Side-chain substitutions in a minibinder against an AN1-type domain protein

The target was an AN1-type domain-containing protein from a Dehalococcoidia bacterium.

Target sequence: MALGCEAARALVFRCGRPAVGICRYCGRPFCGAHAARSPNGDWVCHHRPCQVRAAIRETVLLVRMRANPQNQSGLCGAPGCAVHLPGGRCGLCGQEFCPAHLNARPMVVPAGAREDGARKARLYFCDDCVSLVDRYRLLTLPETV

Starting binder sequence: MSREERALERFAKSVLRMRGVDVDRVSVSVRRMFDGDLEATFVDEDGDVVAEFIEFDDLPIGFFFERLRRRR

Predicted structure:
Amino acid sequence: MALGCEAARALVFRCGRPAVGICRYCGRPFCGAHAARSPNGDWVCHHRPCQVRAAIRETVLLVRMRANPQNQSGLCGAPGCAVHLPGGRCGLCGQEFCPAHLNARPMVVPAGAREDGARKARLYFCDDCVSLVDRYRLLTLPETV
Amino acid sequence: MSREERALERFAKSVLRMRGVDVDRVSVSVRRMFDGDLEATFVDEDGDVVAEFIEFDDLPIGFFFERLRRRR
Repeated sequence: MALGCEAARALVFRCGRPAVGICRYCGRPFCGAHAARSPNGDWVCHHRPCQVRAAIRETVLLVRMRANPQNQSGLCGAPGCAVHLPGGRCGLCGQEFCPAHLNARPMVVPAGAREDGARKARLYFCDDCVSLVDRYRLLTLPETV
Repeated sequence: MSREERALERFAKSVLRMRGVDVDRVSVSVRRMFDGDLEATFVDEDGDVVAEFIEFDDLPIGFFFERLRRRR
């Protein structure tokens, strides 16, 4: 009755060890060698897309937790910043920051609410979120199309 | 296929066209993942994954683009 670890070891083999948890992102069971518990208590498997999703969400959660009290007090969300809002919103975490703590990036976004396709836009990100955008190349295009 | 899934497919095709990919020569599948995210996977004529797009259901940006599965 115990669930078996579904990590691929070779093209046709799965790990099969007793699972210790179910991956938050893919929903498959994994043993302790092929999954780890995140700080927020979720199991996350070794599969690259699941690890990337976990890393992004964990960073965004941390940024929101730090920024929210300052935004509620009418201040820029950056740690220790005393600049008063209004500012701009980070395109990833959604918290508000002053212009000095927003970083512009050329991005590809959906063309519109009811439209299909893509368009180029300049979005702004706080310092922590822009690092994620750069590291994982979120919604970027090749230079010049 | 739901409206959201078609929107992701068309968005992803547009991005791939911008990158110079001949989208008529790849197969696409779109799946809703366990956590609610959408994933569009593009497979070439040889059966190899050439691109994977993920739309987060809980983040304001809504998309990220990366070839997460091509590396062997």

Every structure and binding outcome described here was computed rather than measured.

The first mutant was R19F/F34T/F56D. In the starting binder, helix residue Arg19 lay against target Pro142, near the like charge of Arg137. Loop residue Phe34 covered target Arg24, Cys26 and Gly27, and Phe56, in another loop, rested on target Arg53, Ile56 and Arg57. Predicted affinity was much lower, and the mutant could not be placed reliably on the target. Losing two aromatic rings probably cost more than relieving a charge repulsion could repay.

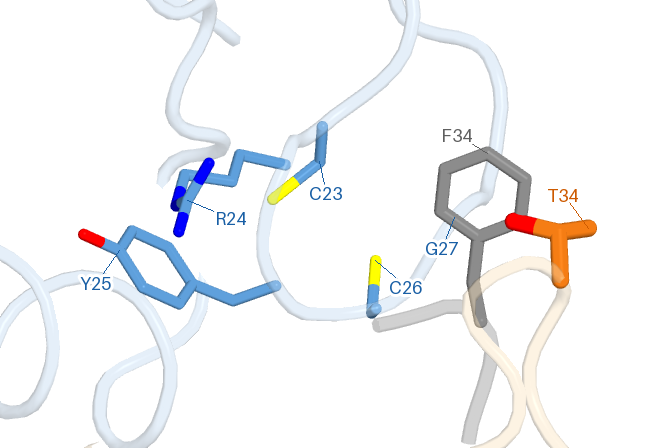
F34T beside target Arg24, Cys26 and Gly27, with the old side chain gray, the new one orange and target residues blue. Throughout, dashed lines are the polar contacts of just the one model drawn; the description keeps to bonds found in a majority of the models.

In R10L/F56Y/F63M, the binder gave up the salt bridge from helix residue Arg10 to target Asp116, added a hydroxyl to the ring at 56, and replaced strand residue Phe63, which had no consistent partner. The combination was predicted to be harmful. No dependable binding geometry emerged, so the lost charge pair was only one possible cause.

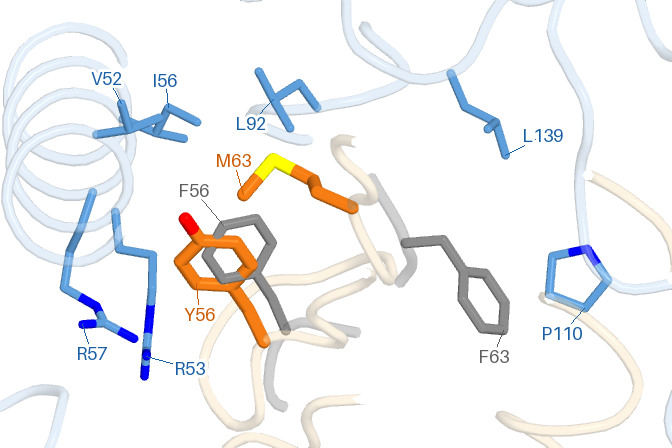
F63M and F56Y with target Val52, Arg53, Ile56 and Arg57.

R10H/D58Q/I61M altered Arg10 again, along with two binder loop residues: Asp58, paired with target Arg57, and Ile61, which touched target Leu92. This mutant was predicted to destabilize the complex. All three new side chains only grazed the target, and binder Phe56 and Leu59 lost contact with Arg57 and Leu92, respectively. Binder Met33 reached target Cys26, but this apparently did not make up for the loss of two salt bridges and the looser loop.

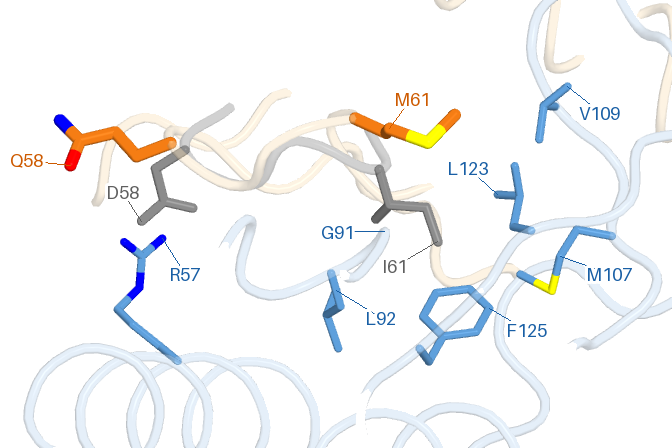
I61M and D58Q near target Arg57, Gly91, Leu92 and Leu123.

D35N/D57N/F63L neutralized two loop aspartates and changed the uncommitted Phe63. Binder Asp35 had touched target Tyr25 and formed salt bridges with Arg53 and Arg57, while binder Asp57 had only brushed that same Arg57. Predicted affinity was higher, and this mutant became the parent sequence, the basis for further substitutions and comparisons. Asn35 lay against target Arg24 and Tyr25, Asn57 hydrogen-bonded to Arg57, and Leu63 settled among Val52, Ile56 and Leu138. Leucine may have fitted this aliphatic patch better than a rigid ring, although no substitution was tested alone. The salt bridges of Asp35 were evidently dispensable in this setting.

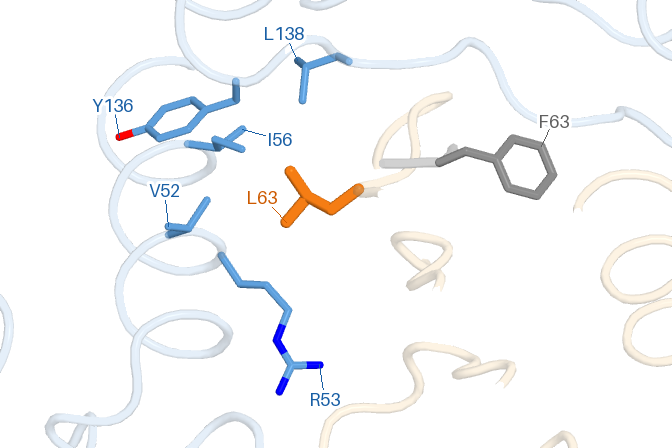
F63L among target Val52, Ile56 and Leu138, with the old binder superimposed on the new pose.

Three binder phenylalanines changed in F34W/F56L/F64Y. Phe34 now touched target Ile22, Arg24 and Gly27, Phe56 still spanned Arg53, Ile56 and Arg57, and strand residue Phe64 contacted Leu139. The result was computed to be unfavorable. Trp34 added target Cys23 and a backbone hydrogen bond with Tyr25, and Tyr64 kept Leu139, but Leu56 retained only Arg57. Binder Leu63 also left target Val52. Reduced coverage of this target helix may have outweighed the tryptophan's gains.

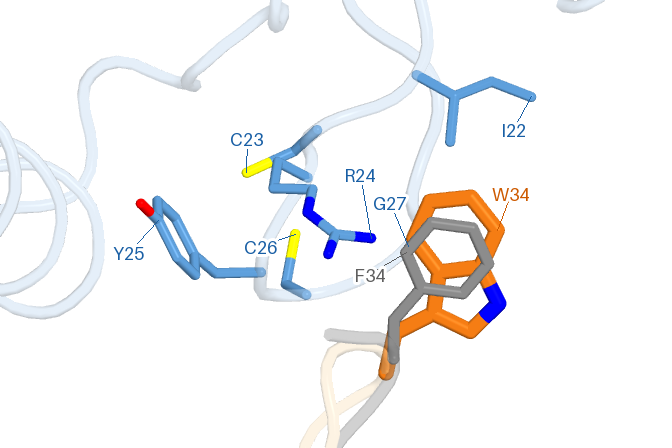
F34W against target Ile22, Cys23, Arg24, Tyr25 and Gly27.

R3Q/F65L replaced binder Arg3, a helix residue with no lasting target contact, and Phe65, a strand residue resting on target Pro49. Predicted affinity was lower. Gln3 remained unengaged, Leu65 moved to target Leu138, and the binder shifted, losing the hydrogen bond from its Ser14 to the backbone of target Asp116. The ring at 65 may have helped fix the binder's orientation, since flat aromatic faces stack well on proline.

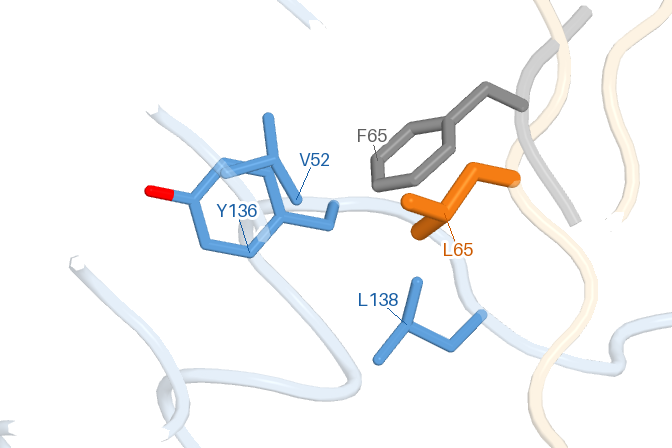
F65L near target Val52, Tyr136 and Leu138, with the old binder overlaid on the new pose.

M18V/F34Y/F56W shortened binder Met18, which reached from the helix to target Val108, Ala118 and Lys120, and enlarged the rings that lay over target Arg24 and Ile56. These substitutions were predicted to destabilize the complex severely, and no trustworthy arrangement was found. Valine has less reach than methionine and favors helices less, while the larger rings may have fitted poorly, but these effects could not be separated.

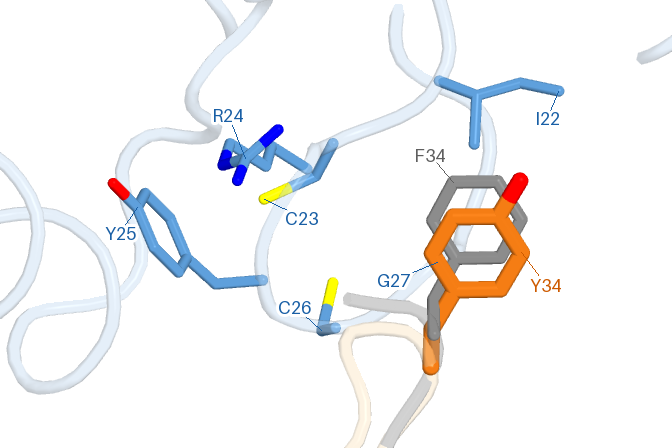
F34Y beside target Ile22, Arg24 and Gly27.

R19L/D58Q removed two binder charges, that of Arg19 near target Arg137 and that of Asp58 in its salt bridge with target Arg57. Predicted affinity fell sharply. Leu19 found target Leu141 and Pro142, but Gln58 hardly reached Arg57, and the binder moved, separating its Phe11 from Leu141 and its Phe53 from Leu139. Both mutants containing D58Q had fared poorly, suggesting that a neutral amide could not stand in for this carboxylate.

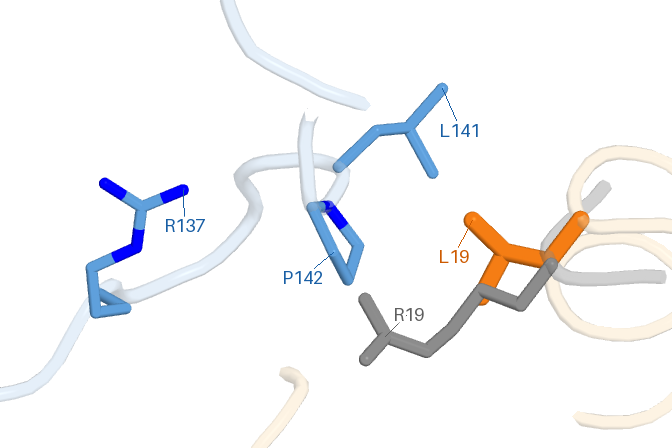
R19L with target Arg137, Leu141 and Pro142.

In S14D/N35I/F56Y, the binder residues replaced were Ser14, which touched target Gly117 and Ala118 and bonded to the Asp116 backbone; Asn35, beside target Arg24 and Tyr25; and Phe56, on the target helix. The mutant was computed to be strongly unfavorable. Asp14 bonded to the Ala118 backbone instead, Ile35 kept the same neighbors, and Tyr56 bonded to the Arg53 backbone but no longer lay on Arg57. The binder shifted and lost the backbone hydrogen bond between its Gly62 and target Leu139. The new polar contacts may have come at the expense of the overall fit.

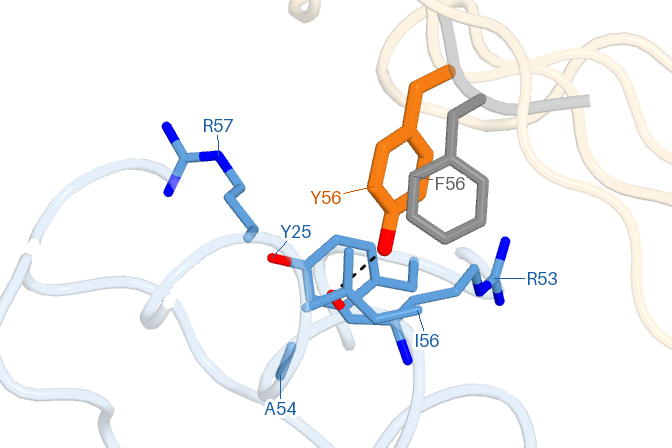
F56Y near target Arg53, Ile56 and Arg57.

M33A/F64L reduced two binder strand residues: Met33, which skimmed target Tyr25, Cys26 and Arg53, and Phe64, which lay on target Leu139. The pair was predicted to be helpful and was carried into the parent sequence. Neither new side chain made more than slight contact, but binder Glu39 gained a salt bridge with target Arg53 and Phe65 reached Val52. Trimming bulk may have let neighbors settle, although the same two gains had appeared in F34W/F56L/F64Y, so they did not fully explain the result.

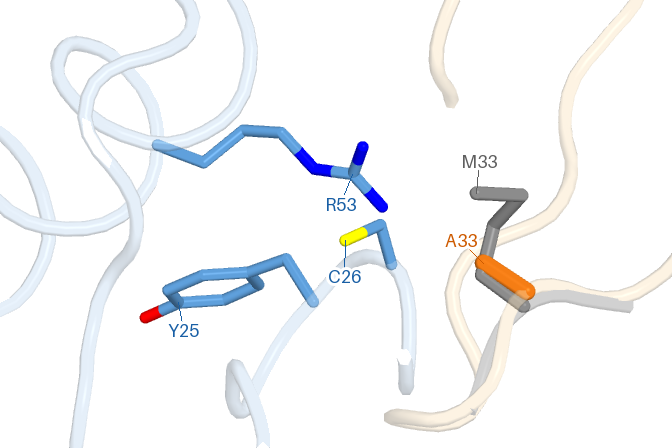
M33A beside target Tyr25, Cys26 and Arg53.

F34E/F56W returned to the two loop rings. Binder Phe34 covered target Ile22, Arg24 and Gly27 and now shared a backbone hydrogen bond with Tyr25, while Phe56 kept its usual partners. Predicted affinity was far lower. Glu34 merely grazed Gly27, Trp56 touched Arg53 and Ile56 but not Arg57, and binder Asn35 lost its packing and its hydrogen bond to Arg53. Despite the nearby target Arg24, this site seemed to call for a broad nonpolar face more than an opposite charge.

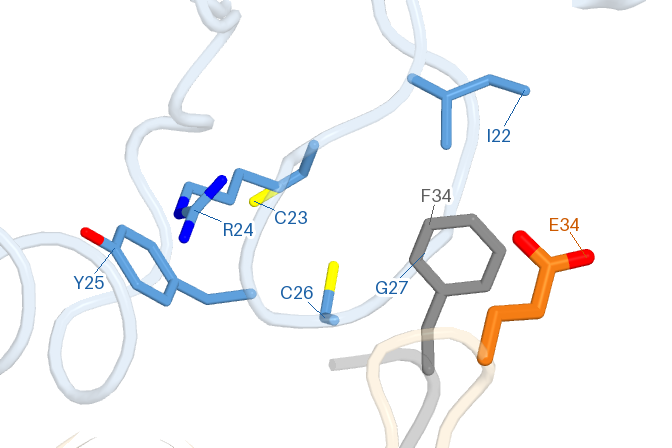
F34E with target Ile22, Arg24, Tyr25 and Gly27.

E39M/F53L changed two binder strand residues, Glu39, the partner of target Arg53, and Phe53, which contacted target Leu139 and Leu141. The mutant was predicted to be harmful. Neither replacement held on to the target, and the backbone hydrogen bond between binder Pro60 and target Leu141 disappeared. Methionine could not form the salt bridge, and leucine was probably too short to support the adjoining backbone pairing.

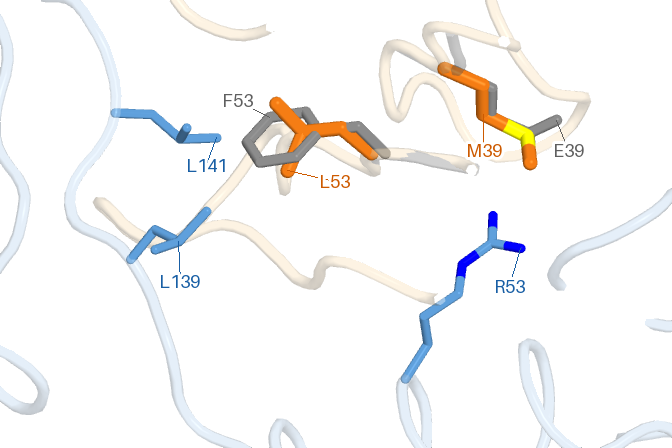
F53L and E39M near target Arg53, Leu139 and Leu141.

E39R/L59F/L63F reversed the charge facing target Arg53 and enlarged two binder leucines, Leu59 on target Val60 and Leu92, and Leu63 on Val52, Ile56 and Leu138. The changes were computed to be highly unfavorable. Arg39 found no partner, Phe59 spread onto target Ile56, Arg57 and Arg64, and Phe63 moved to Pro110 and Leu139. The binder was displaced, and its Phe11 and Val15 lost target Leu141 and Leu139, respectively. Added bulk and charge repulsion plausibly pushed it out of position, despite the wider contact at 59.

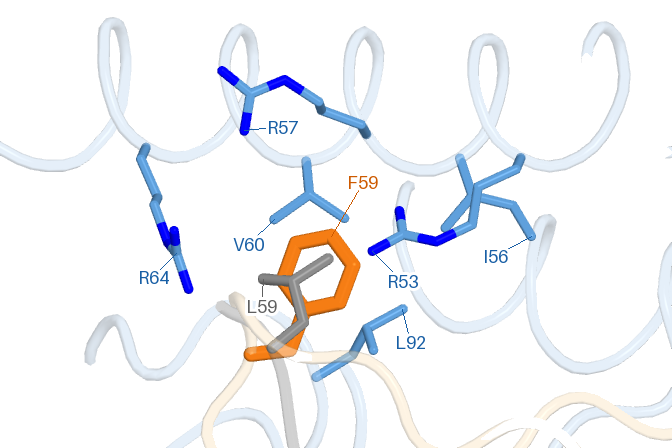
L59F among target Ile56, Arg57, Val60, Arg64 and Leu92.

F56Q/P60L/L63V replaced the binder ring over target Arg53, Ile56 and Arg57, the loop proline whose backbone bonded to target Leu141, and the leucine in the Val52 patch. Predicted affinity dropped steeply, and the complex had no well-defined geometry. Glutamine and valine offered less nonpolar surface, and removing proline may have loosened the loop.

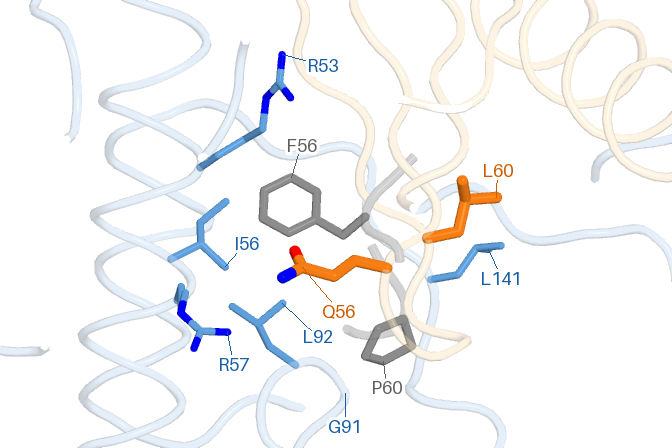
P60L and F56Q with target Arg53, Ile56, Arg57 and Leu141.

A12G/I54F/G62I involved binder Ala12, a helix residue without regular target contact; Ile54, a strand residue against target Arg53; and Gly62, which met target Leu139 only through a backbone hydrogen bond. The mutant was predicted to stabilize the complex and became the parent sequence. Phe54 kept Arg53 and added target Pro49, while Ile62 preserved the hydrogen bond and laid its side chain on Leu139 and Leu141. Gly12 made no contact, and binder Phe11 lost Leu141. The gain probably came from covering more nonpolar surface, perhaps aided by isoleucine's preference for strands.

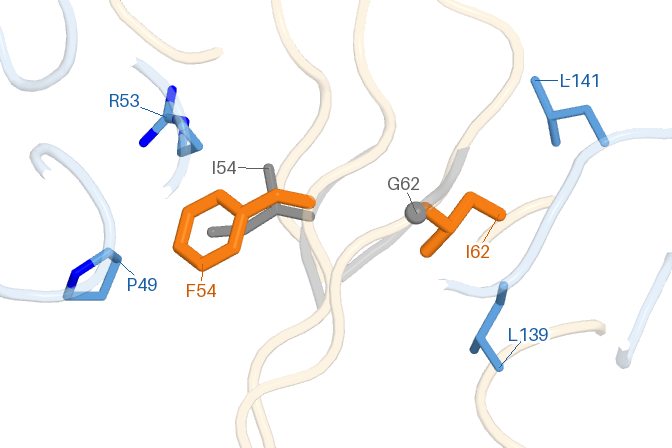
G62I and I54F against target Pro49, Arg53, Leu139 and Leu141.

E39D/D58A/F65M changed binder Glu39, by then without a stable partner; Asp58, still paired with target Arg57; and Phe65, which covered target Arg48, Pro49 and Val52. The combination was predicted to be very harmful and gave no reliable model of the complex. Loss of the salt bridge and the ring was a likely cause, in line with earlier mutants at 58 and 65.

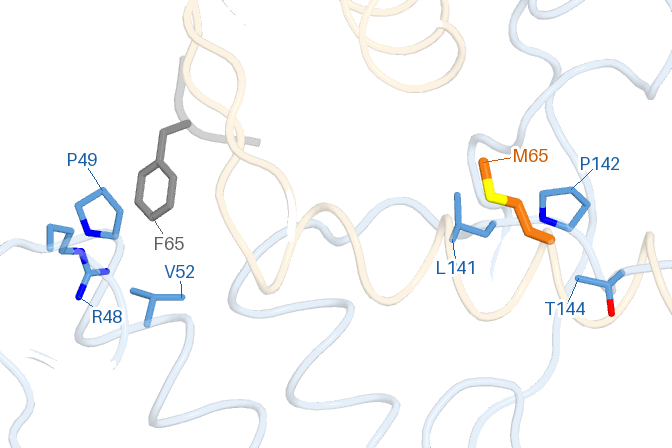
F65M near target Arg48, Pro49 and Val52, with the mutant superimposed on the earlier design's pose.

The best design was thus the parent sequence A12G/M33A/D35N/I54F/D57N/G62I/F63L/F64L. Its interface was modelled with confidence, and its predicted affinity was much higher than that of the starting binder.

Final binder sequence: MSREERALERFGKSVLRMRGVDVDRVSVSVRRAFNGDLEATFVDEDGDVVAEFFEFNDLPIILLFERLRRRR

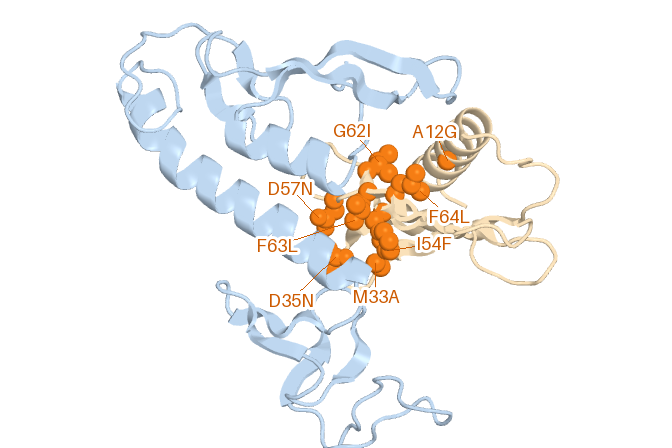
The final complex, with the target pale blue, the binder pale orange and side chains that differ from the start as orange spheres.

Overall, the predictions favored nonpolar side chains of well-matched size. Binder phenylalanines suited position 34 over target Ile22 and Arg24 to Gly27, position 53 on Leu139, and positions 54, 56 and 65 along the target helix from Arg48 to Arg57. Aliphatic residues suited 59 and 61 near target Leu92, 62 on Leu139 and Leu141, and 63 against Val52 and Leu138, while the backbones of Pro60 and Ile62 paired with target Leu141 and Leu139. On the binder helix, Phe11, Ser14, Val15 and Met18 covered the region of target Val108 to Pro110, Ala118 and Leu139. Target Arg53 and Arg57 were met by binder Asp37, with Asp58 also on Arg57, whereas neutral asparagine served at 35 and 57.

The predictions disfavored mutants that replaced Phe34, Phe56 or Phe65, removed the charge at 10 or 58, placed a positive charge at 39, or enlarged the leucines at 59 and 63. Because substitutions always came in groups, and Phe34 never changed without Phe56, these preferences remained inferences about individual positions.